Engineer: The target is bacterial nitrogen regulatory protein P-II: MQDIRKVEIIIDTFHVQDALDILDQVKVSGYTVIKDTSGKGDRGIYCSDLDCNFTSSYIMTVCINEKQLDLLVELITPLLKKVGGMCLVGDAKWVIH

The starting nanobody, numbered sequentially rather than by an antibody scheme, is: QVQLVESGGGLVQPGGSLRLSCAASGIDISDDLVGWYRQAPGKQRELVARSLKGGLTFYADSVKGRFTISRDNDKSTVYLQMNSLKPEDTAVYYCNIYEFDEDTGTFDESWGQGTQVTVSS

In silico complex, binder last:
């Protein structure tokens, strides 16, 4: 198993591409997007129902070195301050085939 | 090594405009993270503007609406258009580029020597 840093981002679906552009800039090896999630945050309830005006999306990626993580955090922070959402960084072990 | 040369600084009256240029001779910056920082006397260097390869830009709150970062990838040049200049904008302005190094799998950070901007009546 390899030690890595897992990064989880929740952001308004309208702004997902901005978050993905950041991930591409920092050269993450890949990411997973789960679009149109429902939940509750500081900006209110979001959902995919016809009565809701917005949804949020969940993005998961990994960082394999600290420079990549530091740059990702530096770039995502002002985006999230502007449009809302969250970014969590956790320690994880990658199962290697 | 990347060489960055800033130009376009000078003395300007409040409310005036300047355009800074940063020439990154001999490299392709189309995939690079580029930015402008400034340092006023006695203060820490602070981010002014940043541009990602995809066109996403960020600005410090103090300059938002007045400054615009841009790049010309064909000329390997980064610009900072500064409008409605204030005395508080007086600083040395530095160009900054993060370049991915495929050999190390990490980023190389490059800085210019800076250009002085003075806003004074």
């Amino acid at each position: 198993m390899q030690d890595i840093r897992k990064v989880e981002i929740i952001i308004d679906t309208f702004h997902v591409q901005d978050a993905l552009d950041i991930l591409d800039q920092v050269k993450v090896s890949g990411y997973t997007v789960i679009k149109d999630t429902s939940g509750k945050g500081d900006r209110g309830i979001y959902c995919s129902d016809l009565d809701c005006n917005f949804t949020s999306s969940y993005i998961m990626t990994v960082c394999i070195n600290e420079k990549q993580l530091d740059l990702l955090v530096e770039l995502i922070t002002p985006l999230l301050k502007k449009v809302g959402g969250m970014c969590l960084v956790g320690d994880a072990k990658w199962v290697i085939h | 090594q990347v060489q960055l040369v800033e130009s376009g600084g000078g003395l300007v009256q409040p409310g005036g405009s300047l355009r800074l240029s940063c020439a990154a001779s001999g490299i392709d910056i189309s995939d690079d993270l580029v930015g402008w920082y400034r340092q006023a006397p006695g203060k820490q260097r602070e981010l002014v503007a940043r541009s990602l390869k995809g066109g996403l830009t960020f600005y410090a709150d103090s300059v938002k609406g007045r400054f615009t970062i841009s790049r010309d990838n064909d000329k390997s040049t980064v610009y900072l258009q500064m409008n409605s200049l204030k005395p508080e904008d007086t600083a040395v302005y530095y160009c900054n580029i993060y370049e991915f190094d495929e050999d190390t799998g990490t980023f190389d950070e490059s800085w210019g020597q800076g250009t002085q901007v003075t806003v004074s009546s």

Where does it sit?

Analyst: Mainly on two helical stretches of the target, Asp18 to Val26 and Leu71 to Leu79, plus Lys27 in a loop. Nothing here is measured in a lab; the structures and the effect of each change are computed.

Engineer: The first candidate changes the nanobody's aspartate 31 to leucine, in CDR1. Its backbone hydrogen-bonds to the target's Gln25.

Analyst: It ranks far lower, with no reliable pose. Leucine has the same backbone groups, so that bond doesn't explain the loss.

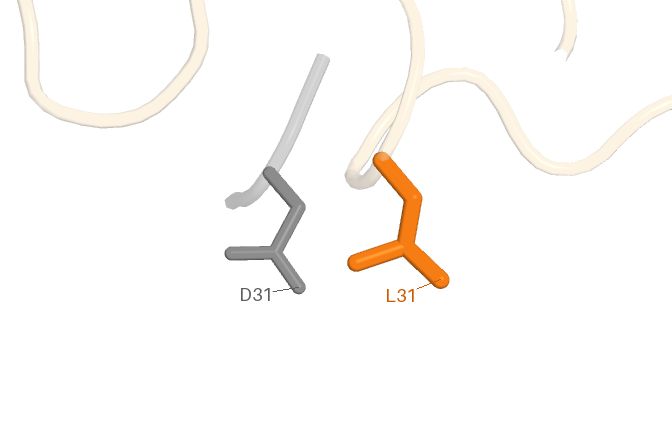
Aspartate 31 to leucine, with old side chains gray, new ones orange and target residues blue, though none is close enough to draw here. Dashes in these pictures mark polar contacts in a single prediction; some don't hold up in repeat predictions, and the text doesn't count them.

Engineer: What about phenylalanine 100 to tyrosine, in CDR3? The ring rests against the target's Lys27.

Analyst: Predicted affinity falls, and the placement becomes uncertain. Perhaps the added hydroxyl finds no room or partner.

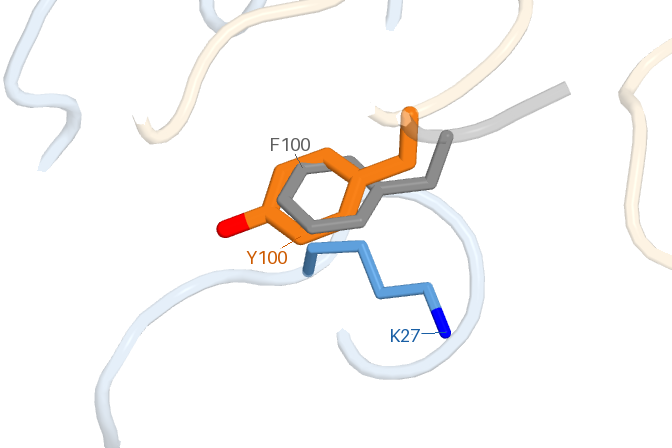
Phenylalanine 100 to tyrosine, beside target Lys27.

Engineer: And phenylalanine 58 to serine? This CDR2 ring covers the target's Pro78 and Leu79.

Analyst: The modelled interface deteriorates, leaving no dependable pose. Lost nonpolar contact may contribute.

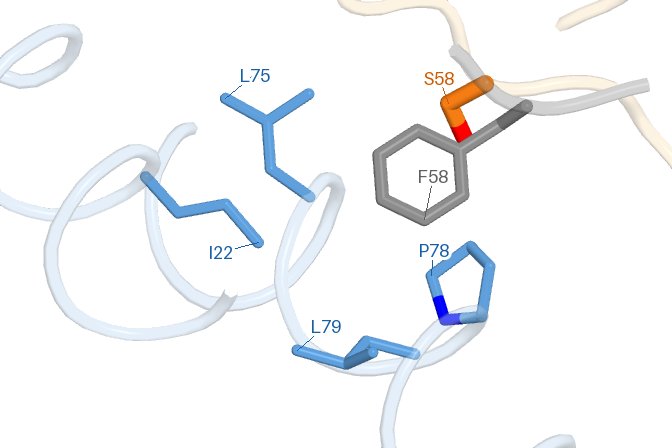
Phenylalanine 58 to serine, with target Ile22, Leu75, Pro78 and Leu79.

Engineer: Try leucine 52 to phenylalanine, where CDR2 lies against the target's Ile22 and Gln25.

Analyst: That is predicted to destabilize the complex greatly. No clear arrangement emerges; the ring may be too bulky against the helix.

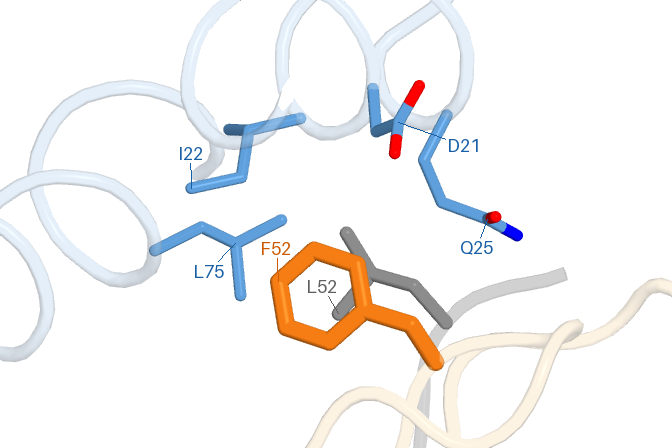
Leucine 52 to phenylalanine, with target Asp21, Ile22, Gln25 and Leu75.

Engineer: And leucine 52 to tyrosine, at that same contact?

Analyst: It ranks far lower, again without a settled pose. Both rings fare badly, suggesting a space suited to leucine's smaller, branched shape.

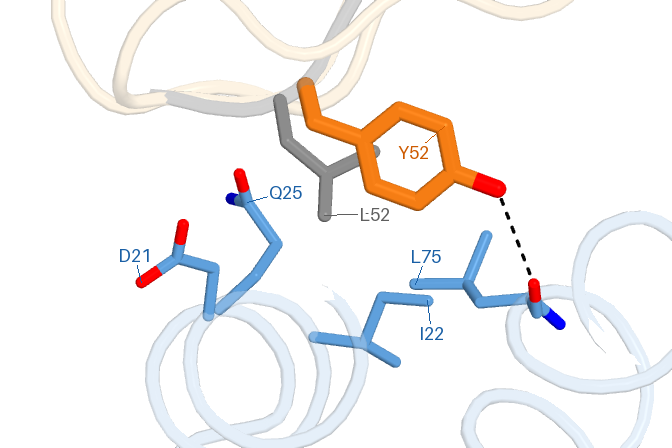
Leucine 52 to tyrosine, with target Asp21, Ile22, Gln25 and Leu75.

Engineer: What does phenylalanine 100 to leucine do, next to Lys27?

Analyst: Predicted affinity falls sharply, and the docking is unresolved. Taken with tyrosine, this suggests the position needs phenylalanine's particular shape as well as its hydrophobicity.

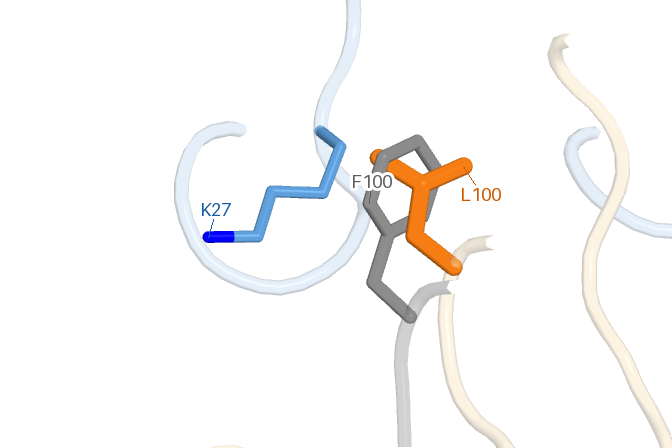
Phenylalanine 100 to leucine, beside target Lys27.

Engineer: Consider tyrosine 98 to arginine, in CDR3. The tyrosine only grazes the target's Lys67, Leu71 and Glu74.

Analyst: The modelled interface improves, making this the incumbent. Arg98 forms a salt bridge with Glu74, which already pairs with the nanobody's Arg50, and the nanobody's Thr106 now touches Lys67. A long, positive side chain probably turns a marginal contact into a useful one.

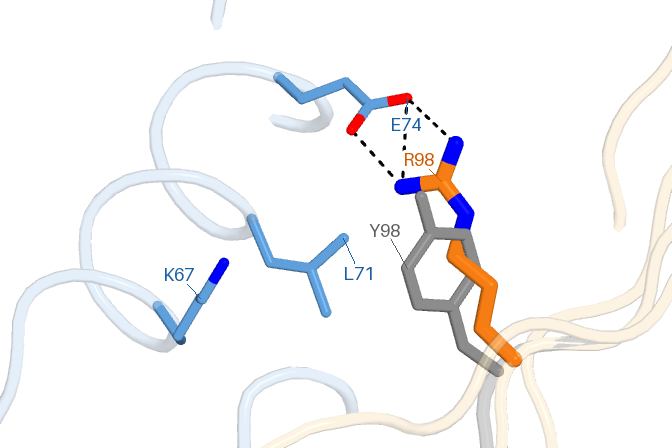
Tyrosine 98 to arginine, with target Lys67, Leu71 and Glu74.

Engineer: With Arg98 in place, how about phenylalanine 58 to aspartate, over Pro78 and Leu79?

Analyst: It ranks about level, so the incumbent stays. Asp58 touches Pro78 but loses Leu79, while Arg98 gains contact with Leu71. The ring appears dispensable here. The contacts don't explain why serine fares worse, though that candidate also lacks Arg98.

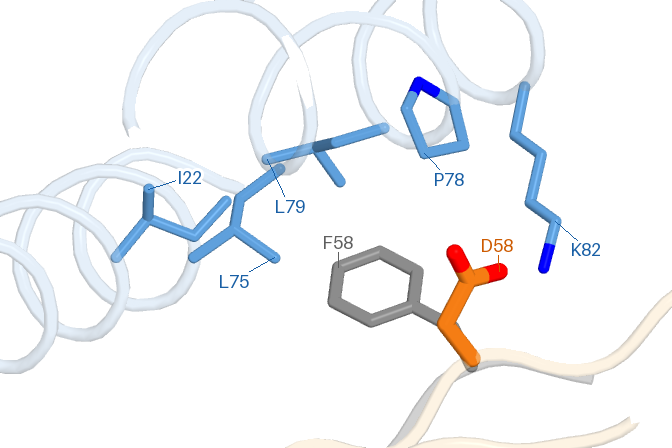
Phenylalanine 58 to aspartate, with target Ile22, Leu75, Pro78, Leu79 and Lys82.

Engineer: Take lysine 53 to aspartate, in CDR2. The lysine lies along the target's Asp24 and Gln25, bonds to Gln25 through its backbone, and sits near the similarly charged Lys27.

Analyst: The modelled interface deteriorates severely, with no trustworthy pose. Any relief near Lys27 is probably outweighed by shortening the side chain and putting negative charge beside Asp24.

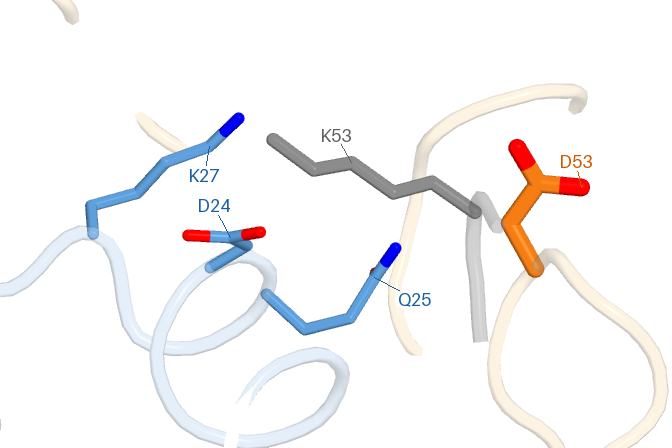
Lysine 53 to aspartate, with target Asp24, Gln25 and Lys27.

Engineer: What about phenylalanine 100 to leucine, now alongside Arg98? The ring still meets Lys27.

Analyst: It ranks far below the incumbent and has no definite placement. The extra salt bridge apparently cannot make up for this ring.

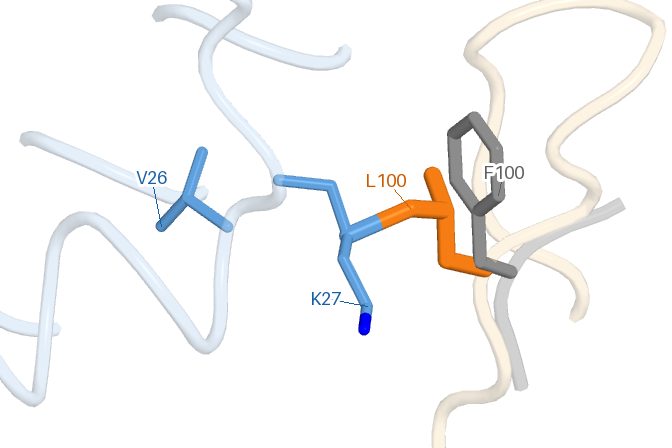
Phenylalanine 100 to leucine, with target Val26 and Lys27.

Engineer: And phenylalanine 107 to glycine? That CDR3 ring contacts the target's Val26 and Leu71.

Analyst: Predicted affinity drops steeply, and the pose is uncertain. Removing the whole side chain likely uncovers nonpolar surface and loosens the loop.

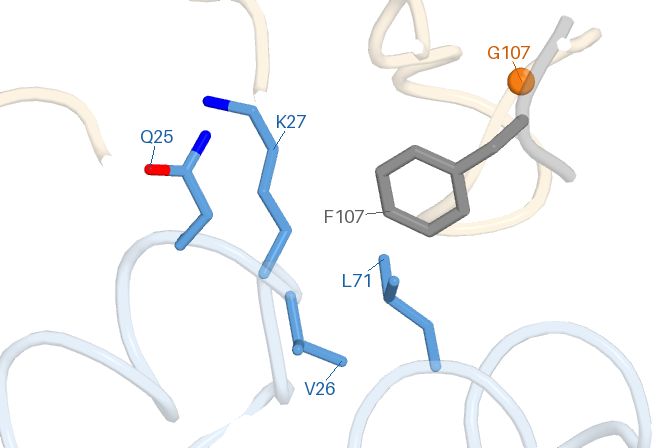
Phenylalanine 107 to glycine, with target Gln25, Val26, Lys27 and Leu71.

Engineer: This candidate combines aspartate 32 to lysine, leucine 33 to valine and phenylalanine 58 to isoleucine. Asp32 brushes Gln25, Leu33 contacts Gln25 and Leu75, and Phe58 covers Pro78 and Leu79.

Analyst: The combination is predicted to destabilize the complex greatly, and gives no reliable pose. Valine might fall short of Leu75, but no single change can be blamed.

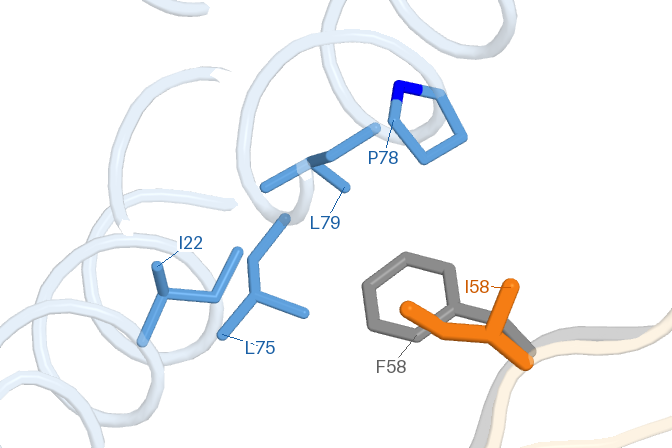
Phenylalanine 58 to isoleucine, overlaid on the incumbent's pose, with target Ile22, Leu75, Pro78 and Leu79.

Engineer: How does glycine 54 to serine fare? This CDR2 position has no consistent target contact.

Analyst: It ranks higher and becomes the incumbent, keeping Arg98. Ser54 touches and hydrogen-bonds to the target's Asp21, and Arg98 settles against Leu71. A small hydrogen-bond donor seems to reach an unused carboxylate without crowding it.

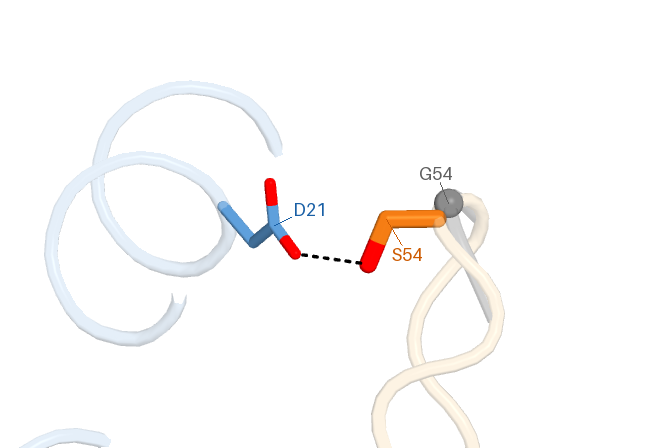
Glycine 54 to serine, beside target Asp21.

Engineer: And glutamate 102 to valine, in CDR3? It has no lasting target contact either.

Analyst: Predicted affinity falls a long way, with the docking unresolved. The incumbent's contacts don't account for that; loop shape or longer-range attraction to Lys27 might.

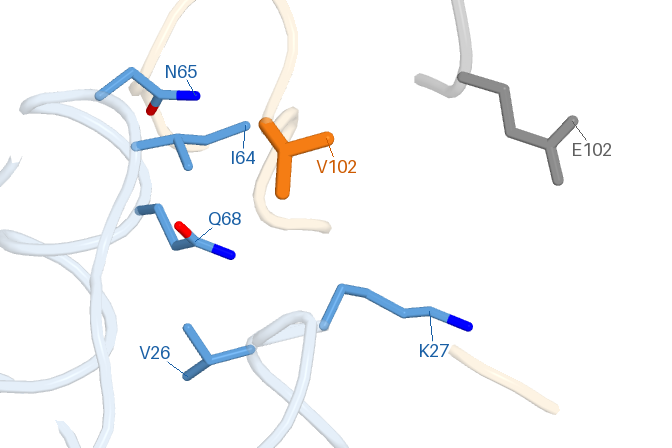
Glutamate 102 to valine, overlaid on the incumbent's pose, with target Val26, Lys27, Ile64, Asn65 and Gln68.

Engineer: Now take aspartate 32 to leucine, threonine 106 to asparagine and phenylalanine 107 to valine. Asp32 skims Gln25, Thr106 touches Lys67, and Phe107 lies against Val26, Lys27 and Leu71.

Analyst: Together they are predicted to stabilize the complex, and all three join the incumbent. Leu32 still only skims Gln25, while Asn106 hydrogen-bonds to Lys67 and Val107 leans on that lysine.

The nanobody's Glu99 gains a salt bridge to Lys27, and Phe100 trades packing on Lys27 for a backbone hydrogen bond. Lys53 is no longer close to that charge, and Arg98 loses Leu71. CDR3 seems to reseat itself with better polar pairing, though no one change can take the credit.

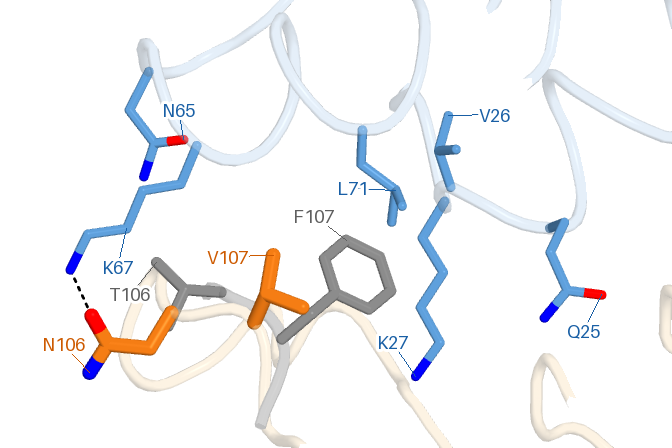
Phenylalanine 107 to valine and threonine 106 to asparagine, with target Gln25, Val26, Lys27, Asn65, Lys67 and Leu71.

Engineer: What about phenylalanine 58 to tyrosine, phenylalanine 100 to lysine and asparagine 106 to tyrosine? Phe58 covers Pro78 and Leu79, and Asn106 bonds to Lys67. Phe100, besides its bond to Lys27, now nestles against the target's Ile64, Asn65 and Gln68.

Analyst: The modelled interface deteriorates drastically, and no firm pose remains. Losing Phe100 is a plausible cause, given the other replacements there, but these changes aren't separated.

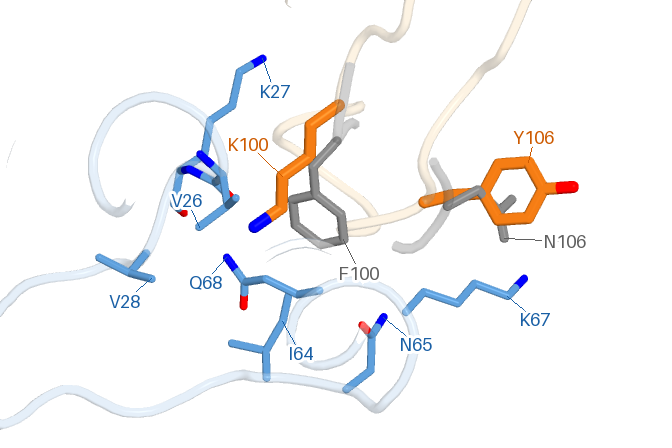
Phenylalanine 100 to lysine and asparagine 106 to tyrosine, overlaid on the incumbent's pose, with target Val26, Lys27, Val28, Ile64, Asn65, Lys67 and Gln68.

Engineer: And lysine 53 to alanine, arginine 98 to alanine and glutamate 102 to threonine? Lys53 contacts Asp24 and Gln25, Arg98 pairs with Glu74, and Glu102 now pairs with Lys27.

Analyst: It ranks far lower. Ala53 keeps only the backbone bond to Gln25, Ala98 hardly reaches Leu71, and Thr102 just brushes Lys27. The nanobody's Tyr37 and Leu47 pick up Glu74, and Leu52 shifts from Asp21 toward Leu75, but Ser54 loses its bond to Asp21 and Glu99 its packing on Lys27. Removing two salt bridges probably matters, although each change's share is unknown.

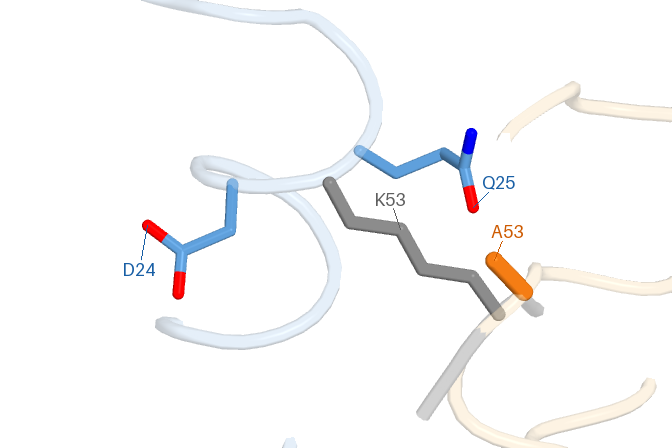
Lysine 53 to alanine, with target Asp24 and Gln25.

Engineer: Which design comes out best overall?

Analyst: The one carrying Leu32, Ser54, Arg98, Asn106 and Val107. It ranks far above the start, with a confidently predicted interface: QVQLVESGGGLVQPGGSLRLSCAASGIDISDLLVGWYRQAPGKQRELVARSLKSGLTFYADSVKGRFTISRDNDKSTVYLQMNSLKPEDTAVYYCNIREFDEDTGNVDESWGQGTQVTVSS

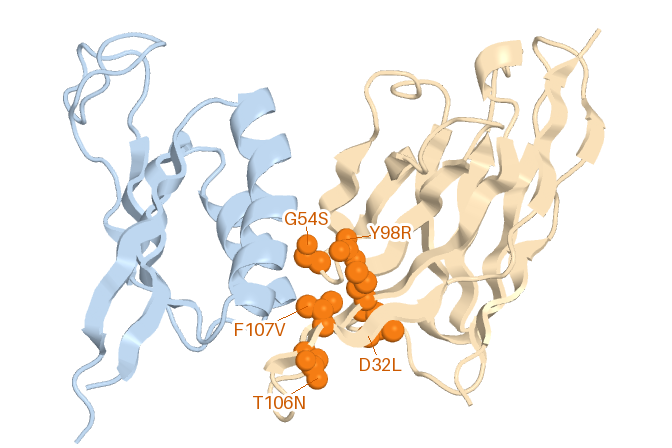
The final complex, with the target pale blue, the nanobody pale orange and side chains that differ from the start as orange spheres.

Engineer: So what does this target want from a binder?

Analyst: The predictions favor nonpolar packing on its helices, bordered by matched polar partners. On the nanobody, Leu33, Leu52 and Leu56 cover the region around the target's Ile22 and Leu75, while Asp31 and Lys53 hold Gln25 through their backbones. Phe100 fits against Ile64, Asn65 and Gln68.

The target's Glu74 suits arginines at 50 and 98, its Lys27 glutamates at 99 and 102, and its Asp21 a serine at 54. Lys67 accepts Asn106 and Val107, a pair assessed only together with Leu32. Position 58 tolerates aspartate, though not every replacement.

The predictions disfavor aromatic rings at 52, replacing Phe100, aspartate at 53, glycine at 107, and hydrophobic substitutes for Asp31 or Glu102.